How does an antibody grip a surface where charged side chains and exposed loop backbone are interspersed with greasy patches of helix? Every polar group it buries must give up water, and needs something in return. That is the problem posed by this target, a phosphopantetheine attachment site protein from Alphaproteobacteria.

Target sequence: MPAHDLTPRRCWDALLEAVTEILDDLGEEPGDMTRQTQINADLGLSSVEAIHLAITLENRLHIALRFEDLAVRDGDYVDDLALGEIHDFVLKSADIAVEAE

Starting antibody Fv: VH: EVQLVESGGGLVQPGGSLRLSCAASGYTFSNHDINWVRQAPGKGLEWVGWINPRSGRTTYAADFKRRFTFSLDTSKSTAYLQMNSLRAEDTAVYYCAKRMSGEYFSNTAFAVWGQGTLVTVSS VL: DIQLTQSPSSLSASVGDRVTITCSASQDIDEDLNWYQQKPGKAPKVLIYFASDLYSGVPSRFSGSGSGTDFTLTISSLQPEDFATYYCQQTFDTPWTFGQGTKVEIK

Structure prediction before any mutation:
Amino acid sequence: MPAHDLTPRRCWDALLEAVTEILDDLGEEPGDMTRQTQINADLGLSSVEAIHLAITLENRLHIALRFEDLAVRDGDYVDDLALGEIHDFVLKSADIAVEAE
Amino acid sequence: EVQLVESGGGLVQPGGSLRLSCAASGYTFSNHDINWVRQAPGKGLEWVGWINPRSGRTTYAADFKRRFTFSLDTSKSTAYLQMNSLRAEDTAVYYCAKRMSGEYFSNTAFAVWGQGTLVTVSS
Amino acid sequence: DIQLTQSPSSLSASVGDRVTITCSASQDIDEDLNWYQQKPGKAPKVLIYFASDLYSGVPSRFSGSGSGTDFTLTISSLQPEDFATYYCQQTFDTPWTFGQGTKVEIK
């Protein structure tokens, strides 16, 4: 998918589809997902699944994601990530401007 | 049929406590957050917060987090709102609400609401 | 907190009129805005989600538009059952907030 076709909504949908696919591979239903949903505390995803998620998003959105910029703060891995944080990171990494409003 | 039914409202004095119930039916309880929304007489809607039935995690609007507590009884598919140190301004109809089913990738609109239960805080 | 300001606060209209209600957010909320209808003594009912998507069973005379900070609910031809109060709601960041409401009354 060319970068000029990416919108905040399309990136959000891609994120939820990727999370849902990972959960399905683990035999789990996703339940409700919001910007506040935490991938570990709410969805039970480990750091391994978080790396898988990043790779999946890179492949589906045709963008480069620097996982360490998302997952590492002050030299340590973060405890958890909210879906909203991941979405914001995807938008920043894709250099997506908000569509004309 | 998906339903939410609130109960437990009534008259209570300032400083008192009251527990509201939200009984859910017609869907997999653990799949959807239960949101609490209140409406003072003649006023608009105010989000109180939500509880995730799977993880037990909660989020409260700041005005409520010291006095209100969400909890669950998953065996009864029921959510609870414990209200303490009640004030006159807590007088409102209290609703529970849930989002649309998963066909919309967990969009955030409240598609199912209970009928509401009135809490009156008065001397 | 994200404030939502609806305009107008109330309006009077006749059956058949085109009615437009706006909702302005204090910050960019993408398309994370919903519209509800509420009649006296009843719970709200969702009309529109994600700014522009019509909820199942809602008449096609209702439509929503906008993104970012400025959103509009339109009723193309007002019907007798549409006299109600309308609320916008953002679900971008907690606390999730509602607009103050717009009351649509018969003229």

All structures and binding effects described here are computed predictions, and none has been measured. Binder residues are labelled heavy or light and numbered sequentially along each chain. Each trial is compared with the parent sequence, meaning the best design so far.

Q: Heavy Asp33, in CDR-H1, hydrogen-bonds through its backbone to target Asp32, placing like charges close together. Does heavy D33N compromise binding?

A: Yes, it severely compromises predicted binding. No reliable pose emerges, so contacts cannot explain why removing an apparent repulsion hurts.

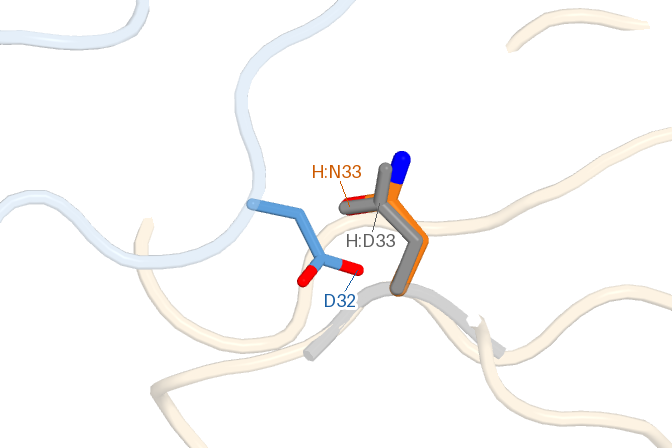
Heavy D33N overlaid on the parent pose, with the old side chain gray, the new one orange and target Asp32 blue. These views use one predicted model apiece and draw its polar contacts as dashes; the text counts only contacts that most of the models share.

Q: Heavy D33K puts a positive charge at that same position beside target Asp32. Is it an upgrade or a downgrade?

A: A large predicted downgrade, again with no dependable pose. Since neutralising and reversing the charge both hurt, the aspartate may help organise the binder's own loops.

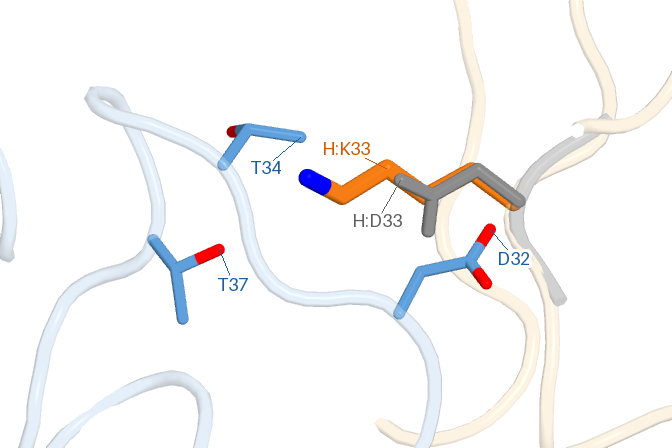
Heavy D33K overlaid on the parent pose, near target Asp32, Thr34 and Thr37.

Q: Heavy Arg54, in CDR-H2, hydrogen-bonds to the backbone of target Glu29, while light Phe50, in CDR-L2, rests against target Arg9. True or false: heavy R54Y/light F50V would cost some binding.

A: True, binding is predicted to drop. The binder docks differently, with heavy Tyr54 against target Arg73 and Glu85, and light Val50 finding no lasting partner. Either change could be responsible.

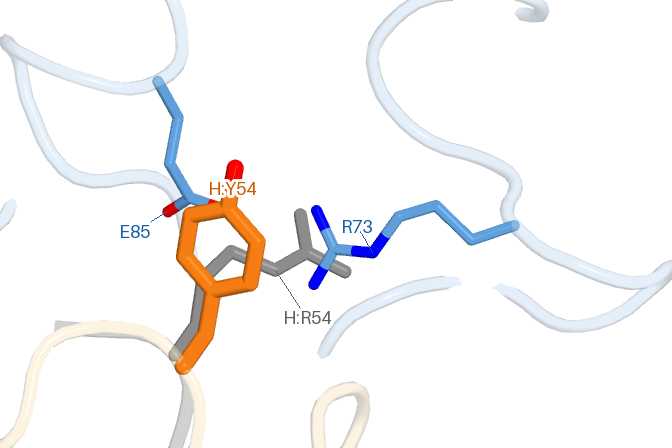
Heavy R54Y near target Arg73 and Glu85, with the parent overlaid on the variant's pose.

Q: Light Asp53, in CDR-L2, forms a salt bridge with target Arg9. Does light D53N favour binding or disfavour it?

A: It strongly disfavours predicted binding, and the pose becomes uncertain. Asparagine keeps roughly the same shape, which suggests that the negative charge is what matters here.

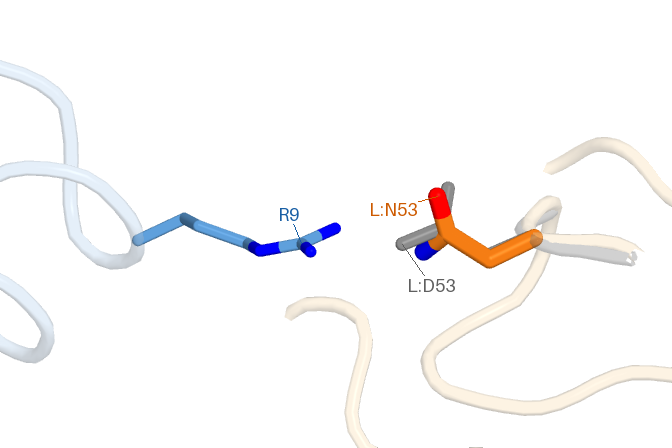
Light D53N overlaid on the parent pose, beside target Arg9.

Q: Heavy Phe105, in CDR-H3, lies against target Leu16 and Glu17, and light Asp93, in CDR-L3, grazes target Gln36. Does heavy F105S/light D93K weaken the interaction?

A: Yes, the modelled interaction weakens greatly, leaving no trustworthy pose. Lost hydrophobic packing is a plausible cause, but it cannot be separated from the charge reversal.

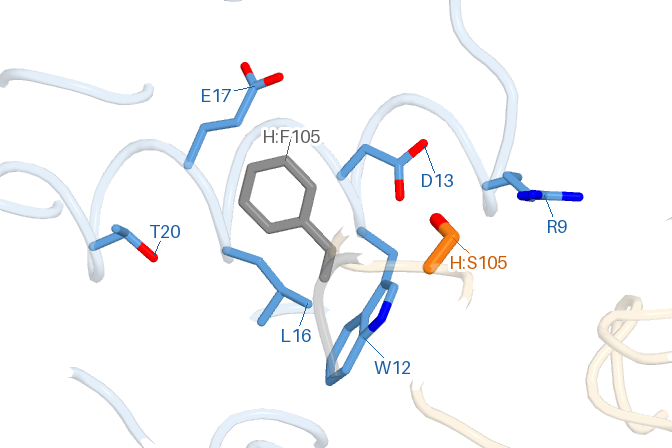
Heavy F105S overlaid on the parent pose, near target Trp12, Leu16, Glu17 and Thr20.

Q: Heavy Arg57, in CDR-H2, leans on target Gln38 and forms a salt bridge with target Asp42. Heavy Ser106, in CDR-H3, hydrogen-bonds to the backbone of target Met33. Does heavy R57S/S106L compromise binding?

A: Yes, predicted binding falls sharply, and the binder cannot be placed with confidence. Lost polar bonds, crowding by leucine, or both may be to blame.

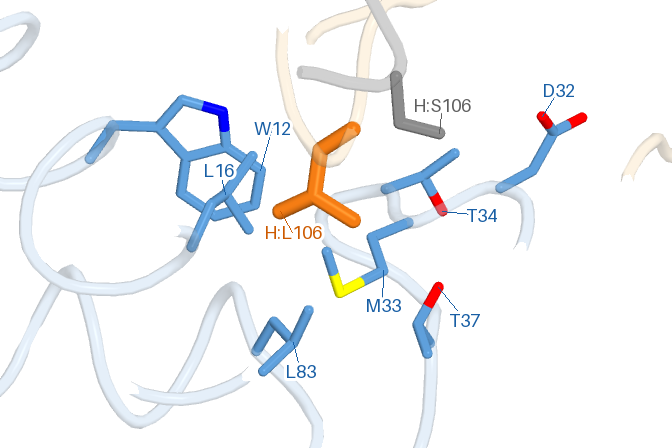
Heavy S106L overlaid on the parent pose, near target Trp12, Leu16, Met33 and Thr34.

Q: Heavy S106G, on its own, removes the side chain that bonds to the backbone of target Met33. Is this an upgrade or a downgrade?

A: A predicted downgrade. Heavy Gly106 only brushes target Trp12, although heavy Asn107 now meets target Thr34 and hydrogen-bonds to the backbone of target Arg35. These gains apparently do not repay the lost serine bond, and glycine may also loosen the loop.

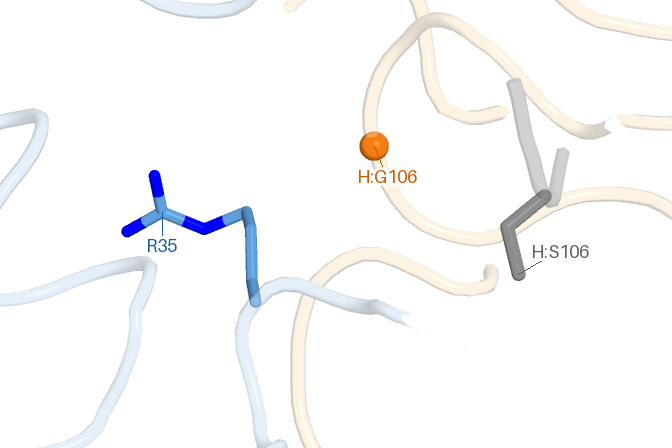
Heavy S106G and target Arg35, with the parent overlaid on the variant's pose.

Q: Heavy Asn31, in CDR-H1, hydrogen-bonds to target Glu29 and pairs backbone to backbone with target Asp32. True or false: heavy N31G would cost some binding.

A: False; predicted binding stays about level. Glycine loses the bond to target Glu29 but keeps the backbone pairing, so the side chain seems dispensable. The starting design remains the parent sequence.

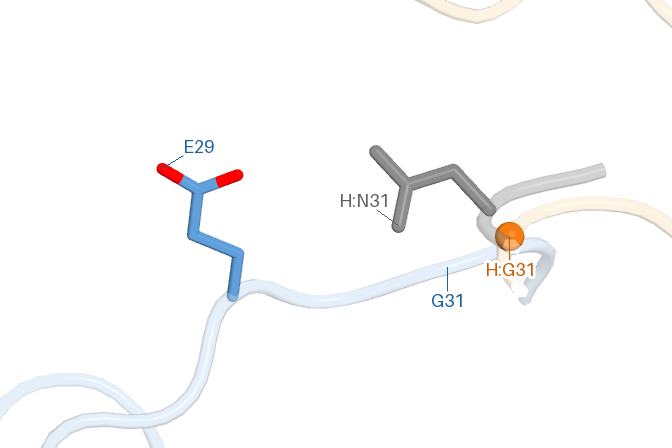
Heavy N31G beside target Glu29 and Gly31.

Q: Heavy F105L replaces the ring lying against target Leu16 and Glu17 with a branched side chain. Does it favour binding or disfavour it?

A: It favours predicted binding. Heavy Leu105 nestles against target Leu16 and Met33, and probably fits this nonpolar patch better than the larger ring. The variant becomes the parent sequence.

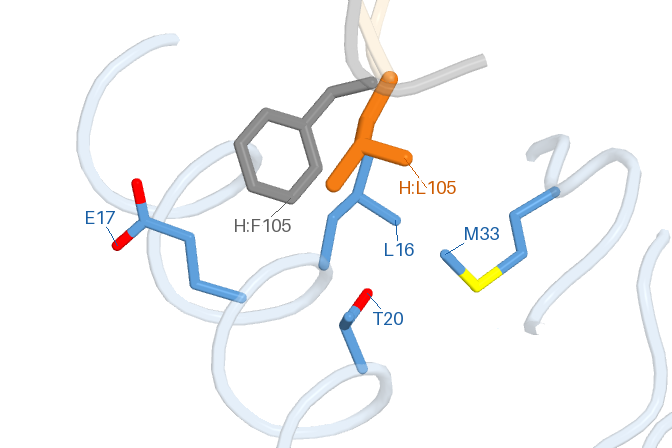
Heavy F105L among target Leu16, Glu17, Thr20 and Met33.

Q: Heavy Arg99, in CDR-H3, presses against target Asp32 and forms a salt bridge with it. Does heavy R99L weaken the interaction?

A: No, the interaction is predicted to tighten. Leucine still contacts target Asp32, and light Phe50 gains packing against target Trp12. Perhaps the salt bridge did not repay the cost of stripping water from arginine, or the smaller residue lets the surfaces settle together. The change is carried forward.

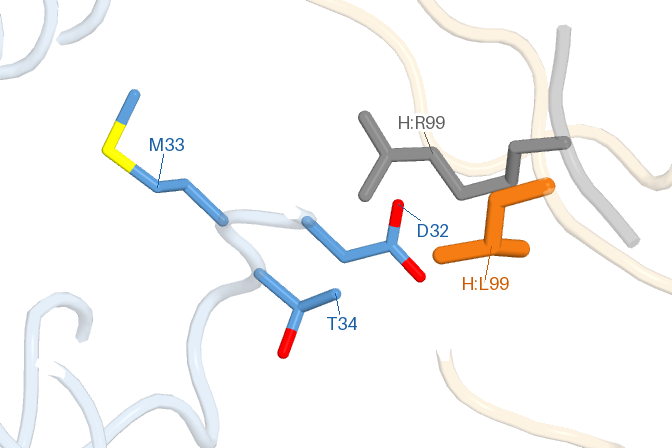
Heavy R99L beside target Asp32, Met33 and Thr34.

Q: Heavy Met100, in CDR-H3, skims target Asp32, while light Asp30, in CDR-L1, lightly touches target Pro8, His87 and Leu91. Does heavy M100N/light D30N compromise binding relative to the parent sequence?

A: No, it is a predicted improvement. Heavy Asn100 makes no consistent target contact, and light Asn30 settles against target Pro8. A neutral amide may sit more comfortably beside proline than a charge does, but neither change is tested alone. Both enter the parent sequence.

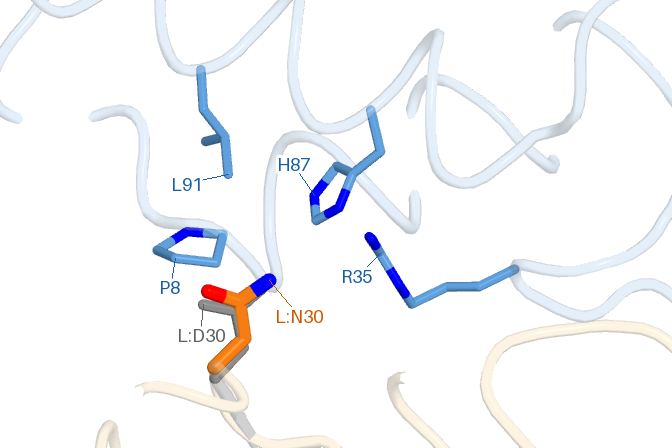
Light D30N near target Pro8, Arg35, His87 and Leu91.

Q: Light Phe92, in CDR-L3, lies against target Arg35, and its backbone hydrogen-bonds to target Arg35 and Gln36. Is light F92D an upgrade or a downgrade?

A: A downgrade in predicted binding. Aspartate keeps the backbone bonds and forms a salt bridge with target Arg35, but the ring's packing goes, as does that of light Asn30 against target Pro8. Covering this arginine seems worth more than pairing with its charge.

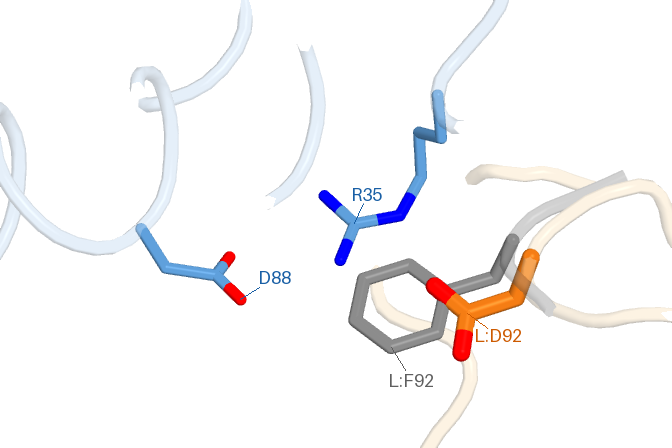
Light F92D beside target Arg35 and Asp88.

Q: Light F92Y adds a hydroxyl to the same ring over target Arg35. True or false: this would cost some binding.

A: False; binding is predicted to hold about steady. Tyrosine preserves the packing and backbone bonds, supporting the idea that the ring is the useful feature. The parent sequence keeps phenylalanine.

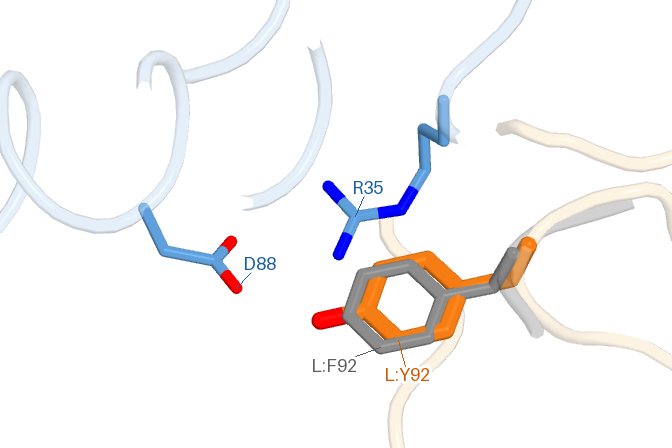
Light F92Y beside target Arg35 and Asp88.

Q: Heavy Ser55, in CDR-H2, hydrogen-bonds to target Asp42, and light Glu31, in CDR-L1, just reaches target Pro8 and Arg9. Does heavy S55T/light E31D favour binding or disfavour it?

A: Neither, the prediction suggests. Heavy Thr55 merely brushes target Ala41 and Asp42, light Asp31 grazes target Arg9, and heavy Trp50 gains contact with target Gln36. Small losses and gains may cancel, and neither change is kept.

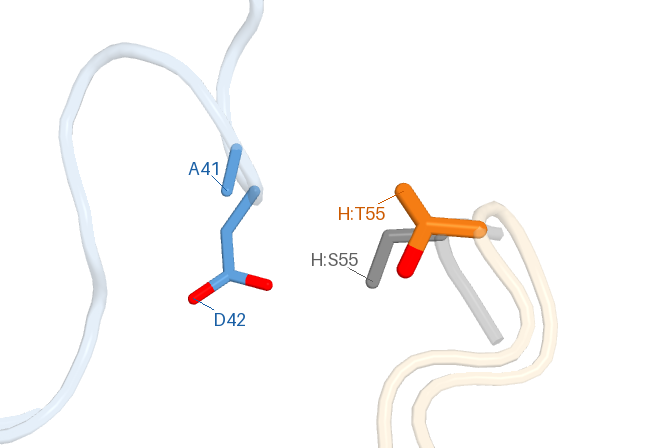
Heavy S55T beside target Ala41 and Asp42.

Q: Heavy N31L puts a hydrophobic side chain where asparagine bonds to target Glu29 and pairs with the backbone of target Asp32. Does it weaken the interaction?

A: No, the modelled interaction is essentially unaffected. Leucine rests on target Glu29 and Gly31, and the backbone pairing survives. As with glycine, that pairing appears to be what counts. The parent sequence stands.

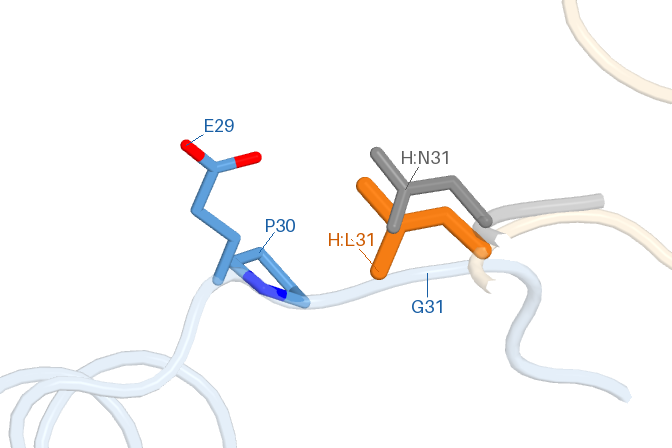
Heavy N31L beside target Glu29, Pro30 and Gly31.

Q: Heavy S55A removes the hydroxyl that bonds to target Asp42. Does it compromise binding?

A: No, it roughly matches the parent sequence in predicted binding. Alanine makes only glancing contact with target Ala41 and Asp42. Heavy Asn31 also loses its bond to target Glu29, and heavy Arg57 its packing against target Asp42, so these contacts probably contribute little. The change is not kept.

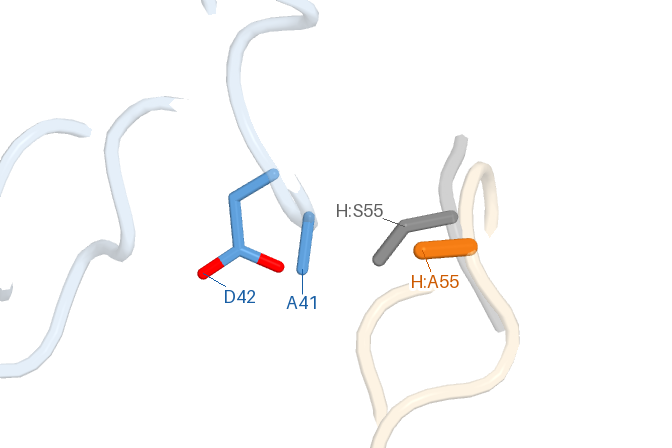
Heavy S55A beside target Ala41 and Asp42.

The best design overall carries heavy R99L/M100N/F105L and light D30N. It is predicted to bind far better than the starting antibody, with a confidently modelled interface.

Final sequence: VH: EVQLVESGGGLVQPGGSLRLSCAASGYTFSNHDINWVRQAPGKGLEWVGWINPRSGRTTYAADFKRRFTFSLDTSKSTAYLQMNSLRAEDTAVYYCAKLNSGEYLSNTAFAVWGQGTLVTVSS VL: DIQLTQSPSSLSASVGDRVTITCSASQDINEDLNWYQQKPGKAPKVLIYFASDLYSGVPSRFSGSGSGTDFTLTISSLQPEDFATYYCQQTFDTPWTFGQGTKVEIK

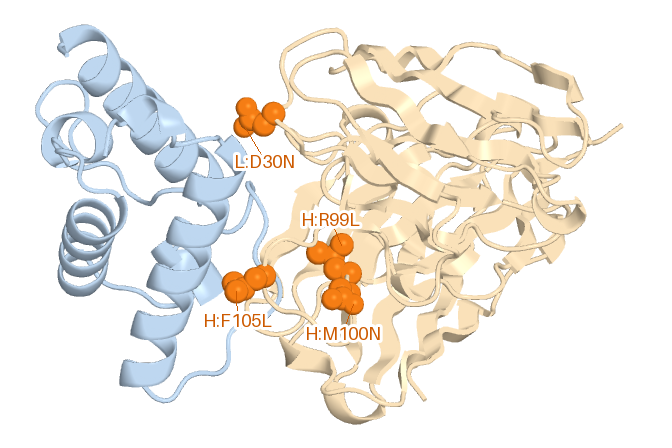
The whole final complex, with the target pale blue, the binder pale orange and side chains that differ from the start as orange spheres.

What, then, does this target want from a binder? Along its helix, the predictions favour leucine at heavy 105 against target Leu16, and a negative charge at light 53 facing target Arg9. Nearby, light Phe50 covers target Arg9 and Trp12. Asparagines at light 30, beside target Pro8, and at heavy 100 are favoured as a pair.

Along the target's loop, the predictions favour aspartate at heavy 33 and leucine at heavy 99 around target Asp32, serine at heavy 106 for the backbone of target Met33, and an aromatic ring at light 92 over target Arg35. Heavy His32 and Arg57 and light Thr94 and Trp96 also line the interface, though none is tested alone. Heavy 31 and 55 tolerate the substitutions tried.

The predictions argue against neutralising light Asp53, trimming heavy Ser106 to glycine, or choosing residues by charge pairing alone. At heavy 33, heavy 99 and light 92, the side chain whose charge complements its target neighbour is predicted to bind less well than one whose charge does not.